# Substitutions in a minibinder against methionine synthase MetE

The target was methionine synthase MetE from Methanobrevibacter.

Target sequence: MITTVVGSFGIDLKEPKTLGEKIKSSIGMYDPYKIAIEEAVKLQLDCGIDIIGDGQPRGDMVGSFVKHIPGFSYEMNSSVIVSKIRAPQVDIMIKDLKYAKKVLEAEIKARNMSGDEANRKGVKLMLTGPSTIVHSSRLESFYKERNPAIIDCAYALRREVESAEKAGASYVQIDDPFLSTGMVDLKVAKESIGILTDGIEMPMAMHVCGNLDGCFKEIAKFPIDILDCEFAGNNVNIGILEENASLLSGKKLGFGCVDSAMNAVDDKEEVRALVQRGIDAVGKENMLLDPDCGLRKVDIPIAMEKLKILSDLAREFN

Starting binder sequence: MSLREILERIADVLIRMGIAQGIDPEKMIDFVLELGREHMGDYSEEGRREVEEVREEFRERIR

Here is the predicted structure of the unmutated complex.
Amino acid sequence: MITTVVGSFGIDLKEPKTLGEKIKSSIGMYDPYKIAIEEAVKLQLDCGIDIIGDGQPRGDMVGSFVKHIPGFSYEMNSSVIVSKIRAPQVDIMIKDLKYAKKVLEAEIKARNMSGDEANRKGVKLMLTGPSTIVHSSRLESFYKERNPAIIDCAYALRREVESAEKAGASYVQIDDPFLSTGMVDLKVAKESIGILTDGIEMPMAMHVCGNLDGCFKEIAKFPIDILDCEFAGNNVNIGILEENASLLSGKKLGFGCVDSAMNAVDDKEEVRALVQRGIDAVGKENMLLDPDCGLRKVDIPIAMEKLKILSDLAREFN
Amino acid sequence: MSLREILERIADVLIRMGIAQGIDPEKMIDFVLELGREHMGDYSEEGRREVEEVREEFRERIR
Repeated sequence: MITTVVGSFGIDLKEPKTLGEKIKSSIGMYDPYKIAIEEAVKLQLDCGIDIIGDGQPRGDMVGSFVKHIPGFSYEMNSSVIVSKIRAPQVDIMIKDLKYAKKVLEAEIKARNMSGDEANRKGVKLMLTGPSTIVHSSRLESFYKERNPAIIDCAYALRREVESAEKAGASYVQIDDPFLSTGMVDLKVAKESIGILTDGIEMPMAMHVCGNLDGCFKEIAKFPIDILDCEFAGNNVNIGILEENASLLSGKKLGFGCVDSAMNAVDDKEEVRALVQRGIDAVGKENMLLDPDCGLRKVDIPIAMEKLKILSDLAREFN
Repeated sequence: MSLREILERIADVLIRMGIAQGIDPEKMIDFVLELGREHMGDYSEEGRREVEEVREEFRERIR
């Protein structure tokens, strides 16, 4: 089974401390995000993760995108829709993707990885979904309802998906957690995801955290290759999967099996039993193993132990 | 789904996404209330009581 992450780690940005670093910062030559990405890549490789993320060091997954998307105003960590949403004229996270890939390639060489291990390694791009961006934003003007804004936001985000494919991302993961809230029209959400995925050759994933009891049957039909959900933090979801696994035919399941809400190492025997239930429902060839959500609020040593459980179990079930 | 369940799910999403990072906690609470109002319309007296309960729970989770 392939191992991955949802995206975030609690890696602090390192401020310039030495005089040399402070001088570099004053002339734009100090980049704490590159340092954080390097730490995230090395951490994930040390834990045996196959498809890595950049660790989301920029934080605020809505603000990071809307700052660059025409139609949004972002002030005091608040996103507001102020005009028609249009495609950006620049790539947003592609520099971070390319840097993470550069670090990964250097680490593969430095660690003397075997051809088989090296071939499993890749970098994914995390993209905040249009339903989540729009529902996380206030409607100030132009739009009277969120649904048309969600569709326009999907068209705007399509550029980033295309750029990620050209940059050689292993896949794009659309993080759209508002889909489980009951606030989102799932027909419009499905259309918005279709705009992001239509004609894209690389795999497309979607991560939806939270209870699936109101949304699983619909999101399982979305035009995506990988549906990624939480199971460790939500016992209801494993029952929903077991009852509805046939809806995932032709798709892979990202199986969130370690608890990101818990700042303590999971019981490996409990995780093993949960992974076995996932295997019984969908087959191990149709699964990836990851945490149930981002690890931003988990202390780094504990996060690493959680990830090592995933890689140990992925080898065990091989 | 009840108003309380909707408000709790929205709050969970905001915390999990890291939107709460760098956002004033009071602004996060106000945003949760605004989203709930969009779904339910103006709050009844019972709905206002449920909102205050979720507000207090949210404060405990983001402090």

All structures and effects on binding described here were computed predictions, not measurements.

## 1. p.Glu34Phe

The p.Glu34Phe variant, modelled in complex with the target, was seemingly a weaker binder than the starting design. Glu34, in the binder's second helix, had formed a salt bridge with target Arg138. Phenylalanine lay against that arginine but could not pair with its charge, which may explain the decline. Binder Ile6, Ile10 and Ile19 also lost nonpolar contacts. The starting sequence remained the working design.

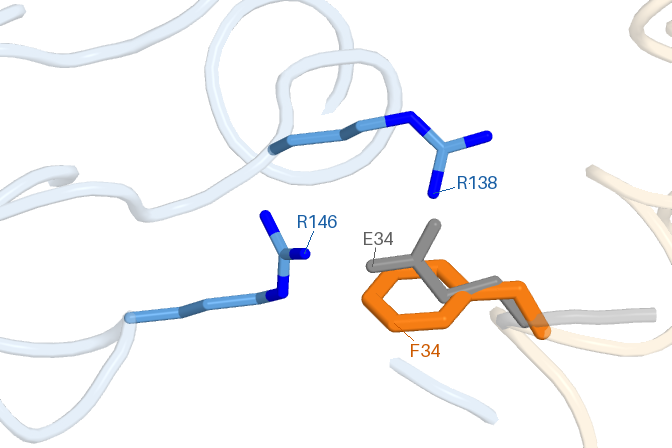
Binder p.Glu34Phe, with the old side chain in gray, the new one in orange, and target Arg138 and Arg146 in blue. In every panel, a dashed line is a polar contact in that particular model; some don't hold up in repeat predictions, and the text doesn't count them.

## 2. p.Gln21Pro

The p.Gln21Pro substitution left the binder's predicted hold on the target about as it was. At the end of the first helix, Gln21 had rested against target Arg296. Proline instead met target Asp60, with a backbone hydrogen bond to target Asn77, while binder Met1 and Ile23 lost contacts. These changes may have cancelled out, and the substitution was not kept.

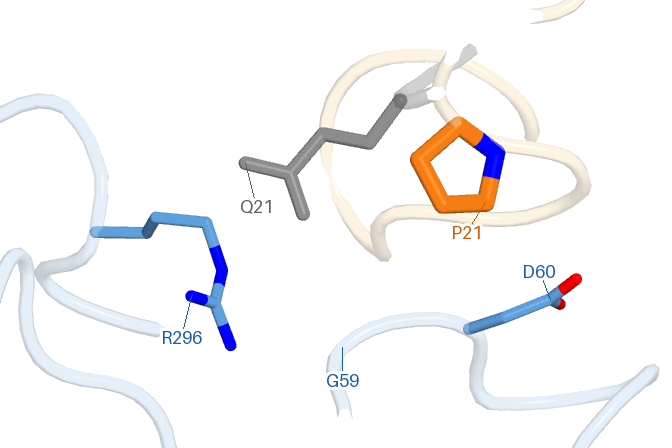
Binder p.Gln21Pro with target Gly59, Asp60 and Arg296.

## 3. p.Arg9Phe

Compared with the working design, p.Arg9Phe was predicted to reduce affinity sharply. Arg9, in the first helix, had engaged the target through a hydrogen bond to the Ser180 backbone, contact with Thr181 and a salt bridge to Asp213. A phenyl ring cannot supply those polar interactions, a likely reason for the loss, although the variant could not be placed reliably on the target. Arginine stayed.

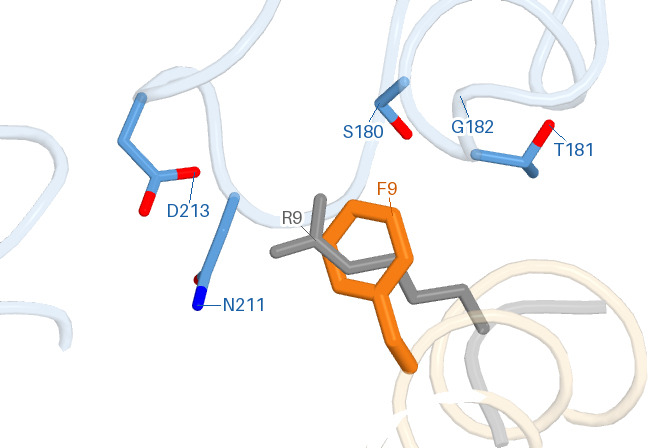
Binder p.Arg9Phe with target Ser180, Thr181, Gly182, Asn211 and Asp213.

## 4. p.Lys27Glu

Per the model, p.Lys27Glu probably did not alter affinity. Lys27, in the second helix, had only grazed target Met76 and Arg138. Glutamate gained a backbone hydrogen bond to Arg138, but binder Gly22 lost its bond to target Asn77, and binder Glu5 came near the like charge of target Asp213. The charge reversal was not carried forward.

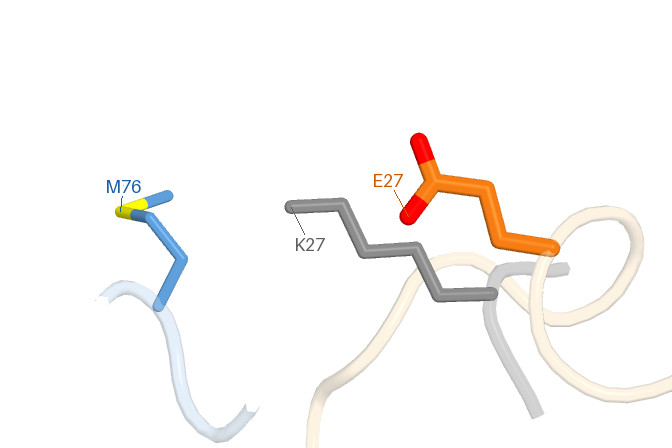
Binder p.Lys27Glu with target Met76.

## 5. p.Glu38Asp

The p.Glu38Asp substitution seemed to leave computed affinity intact. Like glutamate, the shorter aspartate formed a salt bridge from the second helix to target Arg146, suggesting that this pairing tolerated a change in reach. Elsewhere, binder Met1 and Leu35 gained contacts while Ile6, Ile10 and Ile19 lost some. The working design retained Glu38.

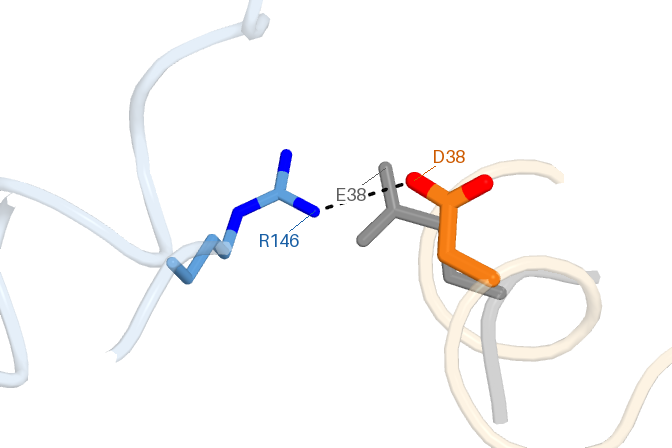
Binder p.Glu38Asp with target Arg146.

## 6. p.Ile23Leu

With p.Ile23Leu, recognition of the target was expected to continue essentially unaltered. In the loop after the binder's first helix, either side chain leaned against target Asn77, as might be expected of nonpolar isomers. Binder Met1 and Leu35 picked up contacts, and binder Arg16 lost touch with target Cys293. The substitution was set aside.

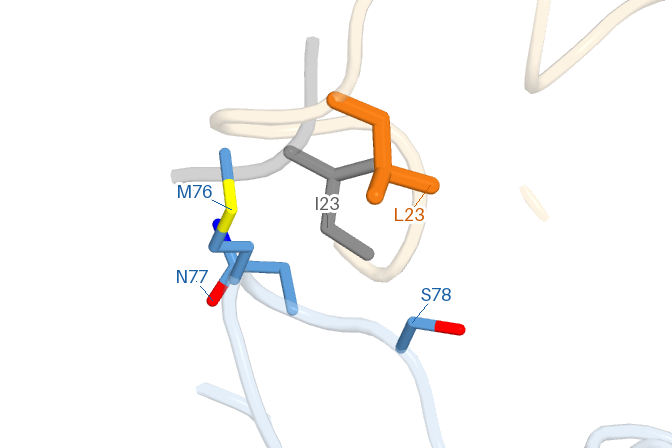
Binder p.Ile23Leu with target Met76, Asn77 and Ser78.

## 7. p.Glu50Asn

Modelled with the target, the p.Glu50Asn variant was seemingly no different as a binder. Neither residue at this third-helix position made a lasting contact with the target, so removing the charge probably mattered little to the interface. The working design was unchanged.

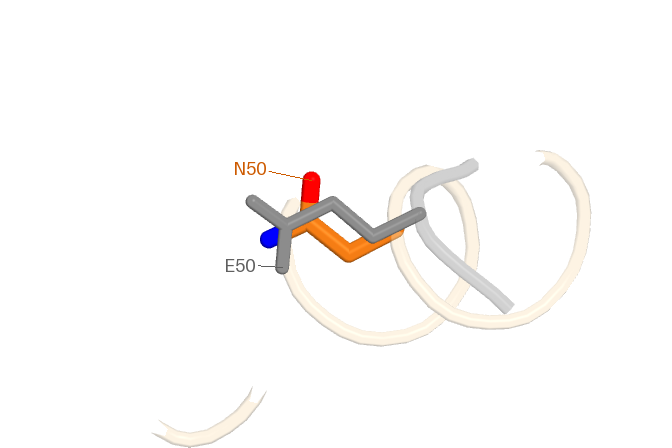
Binder p.Glu50Asn, with no target residue near enough to be drawn.

## 8. p.His39Trp

The p.His39Trp substitution tightened the binder's predicted hold relative to the working design. Both histidine and tryptophan, in the second helix, lay against target Met183, but the broader indole ring may have suited that nonpolar side chain better. Elsewhere, binder Ile6 reached target Gly182, binder Met17 reached target Cys209, and binder Arg16 gained a salt bridge with target Asp292, while binder Met1 and Ile23 lost contacts. Some of the benefit may therefore have come from a wider adjustment of the interface. This variant became the working design.

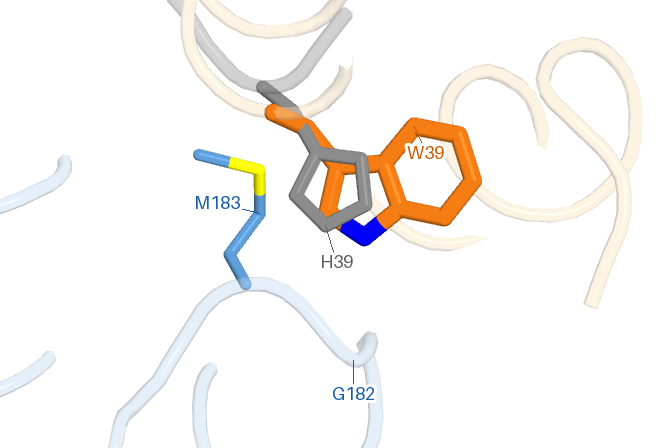
Binder p.His39Trp with target Gly182 and Met183.

## 9. p.Arg9His

Against the new working design, p.Arg9His was predicted to reduce affinity greatly. As with phenylalanine, no trustworthy bound arrangement emerged. Histidine can form hydrogen bonds, but it is shorter than arginine and mostly uncharged at neutral pH, so it probably could not reproduce the links to target Ser180 and Asp213. Arg9 was retained.

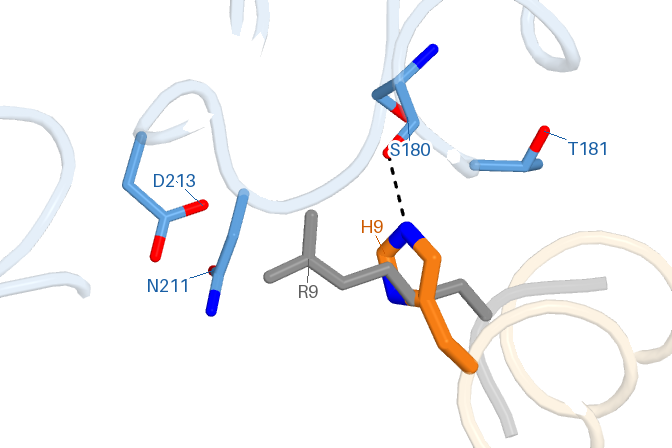
Binder p.Arg9His with target Ser180, Thr181, Asn211 and Asp213.

## 10. p.Ile6Trp

According to the model, p.Ile6Trp probably lowered affinity by a wide margin. Ile6, in the first helix, had nestled against target Gly182 and Met183. With tryptophan, the binder's placement was too uncertain to assign contacts. The bulky ring may have lacked room here, even though it had suited position 39 beside the same target methionine. Ile6 stayed.

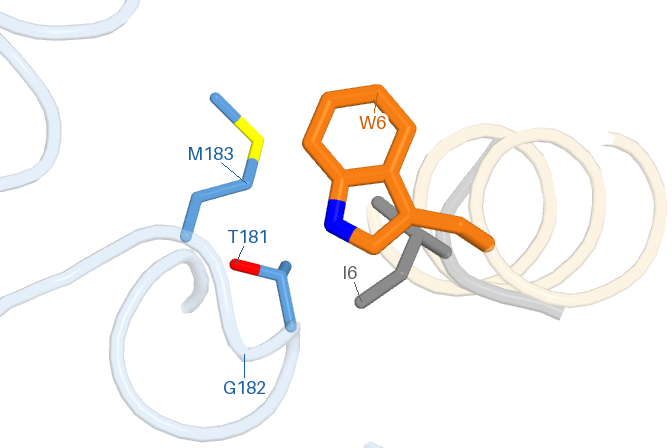
Binder p.Ile6Trp with target Thr181, Gly182 and Met183.

## 11. p.Ala20Met

The p.Ala20Met substitution seemed to enhance computed affinity. Near the end of the first helix, both alanine and methionine made a backbone hydrogen bond to target Asp60. A longer, flexible side chain can fill space that alanine leaves empty, but the contacts at this stage did not explain the gain. Met20 joined Trp39 in the working design.

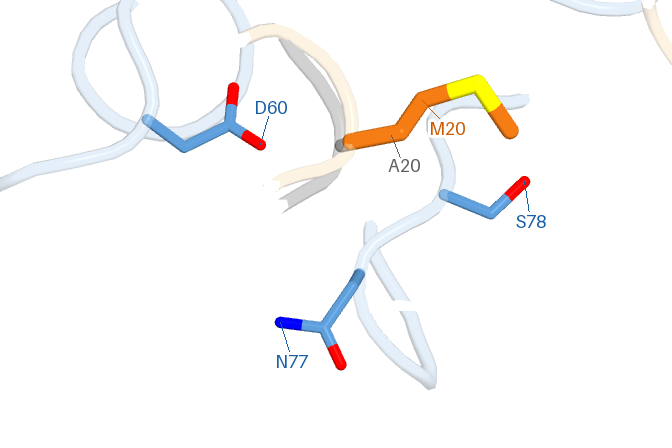
Binder p.Ala20Met with target Asp60, Asn77 and Ser78.

## 12. p.Glu38Gln

With p.Glu38Gln, recognition of the target was expected to deteriorate severely. Binder Glu38 had lain against target Arg146 and formed a salt bridge with it, whereas glutamine, similar in size but neutral, offered only a hydrogen bond. Since aspartate had been tolerated earlier, negative charge appeared to matter more than length here. Glu38 was kept.

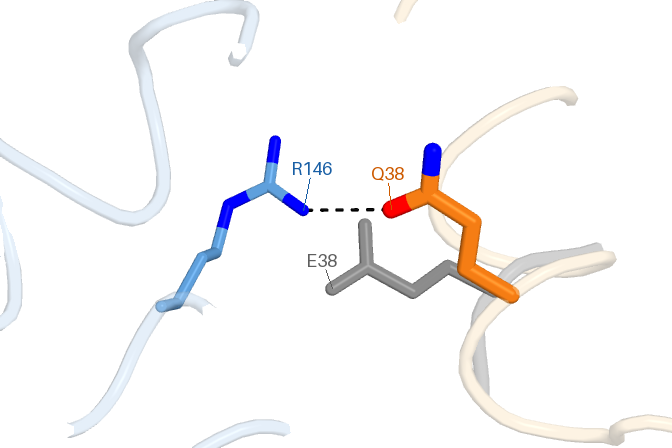
Binder p.Glu38Gln with target Arg146.

## 13. p.Lys27Asp

In the modelled complex, the p.Lys27Asp variant seemingly bound about as well as the working design. Lysine and aspartate each merely brushed target Arg138. Together with the glutamate variant, this suggested a peripheral position where charge counted for little. Lys27 remained.

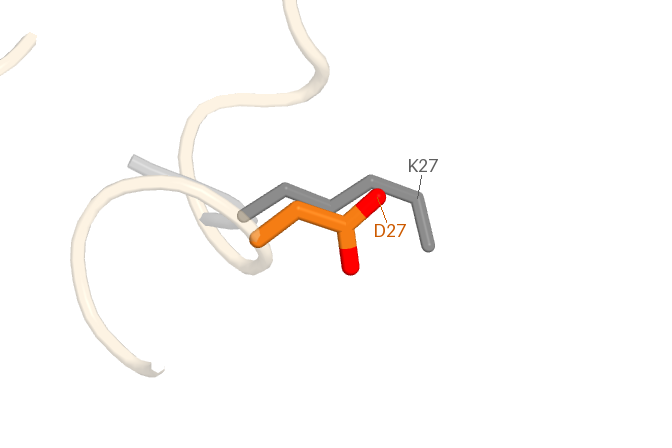
Binder p.Lys27Asp, with no target residue close enough to appear.

## 14. p.Phe31Tyr

The p.Phe31Tyr substitution left the predicted hold on the target much as it was. Phe31, in the second helix, had covered target Ser136, Ser137 and Arg138. Tyrosine preserved those contacts, reached target His135 and hydrogen-bonded to the backbone of His135 and Ser137. The new bonds may only have repaid the cost of stripping water from the hydroxyl group. The substitution was not adopted.

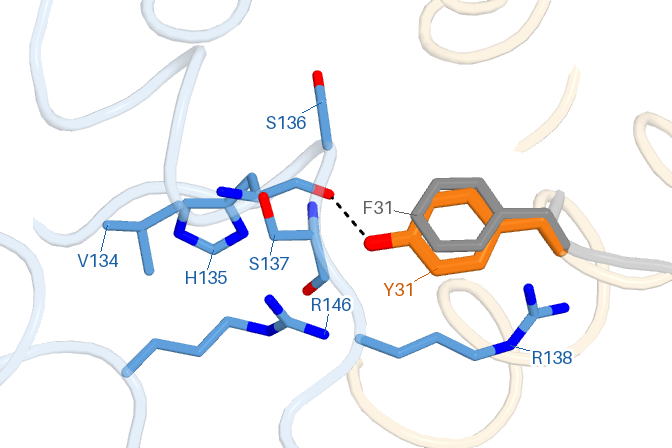
Binder p.Phe31Tyr with target Val134, His135, Ser136, Ser137, Arg138 and Arg146.

## 15. p.Gln21Gly

Compared with the working design, p.Gln21Gly was predicted to enhance affinity. Binder Gln21 had by now made a backbone hydrogen bond to target Asn77; glycine instead bonded backbone to backbone with target Asp60 and Met61. Lacking a side chain, it may have allowed an approach or backbone shape unavailable to glutamine or proline. Binder Arg9 also exchanged its salt bridge with target Asp213 for a hydrogen bond to that residue's backbone and gained contact with target Asn211. The substitution was kept.

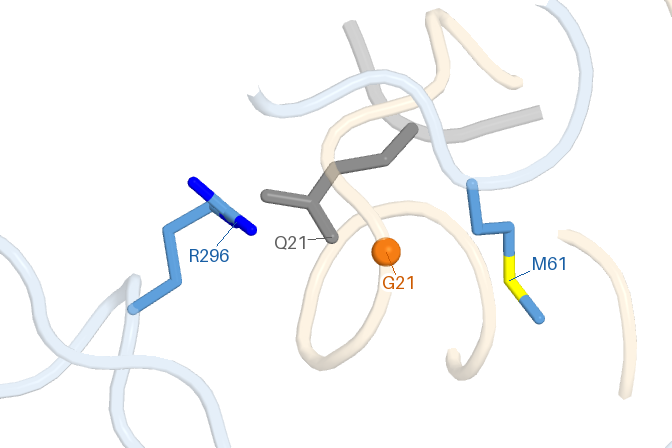
Binder p.Gln21Gly, with the old binder laid onto the new pose, beside target Met61 and Arg296.

## The final design

The best design combined p.His39Trp, p.Ala20Met and p.Gln21Gly. Its interface was modelled with confidence, and it was predicted to bind far better than the start.

Final binder sequence: MSLREILERIADVLIRMGIMGGIDPEKMIDFVLELGREWMGDYSEEGRREVEEVREEFRERIR

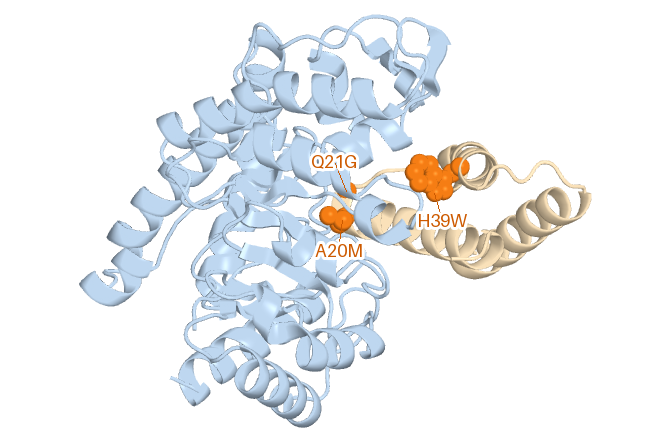
The whole final complex, with the target in pale blue, the binder in pale orange and the side chains that differ from the start as orange spheres.

## What the predictions favored

The binder's first helix carried much of the interface. The predictions favored arginine at position 9, which in the final model bonded to the target backbone at Ser180, Asn211 and Asp213, and isoleucine over tryptophan at position 6. Binder Val13, Leu14 and Met17 gathered around target Phe178, binder Ile10 met target Met183, and binder Arg16 paired with target Glu230, although no substitution tested these positions.

At that helix's end, the predictions favored a long nonpolar side chain followed by glycine. In the final model, Met20 sat among target Val6, Met61, Asp175, His207 and Cys293, while Gly21 met the target's backbone.

In the second helix, the favored residues were a large aromatic at position 39, against target Met183, Val184 and Asp185, and either phenylalanine or tyrosine at 31. Acidic side chains were preferred at 34 and 38, although their earlier salt bridges to target Arg138 and Arg146 were not among the final contacts.

The substitutions tried at binder positions 23, 27 and 50 made little predicted difference. The changes to avoid, by these predictions, were phenylalanine at 34 and, above all, replacing Arg9 with a ring, enlarging Ile6 to tryptophan or neutralizing Glu38.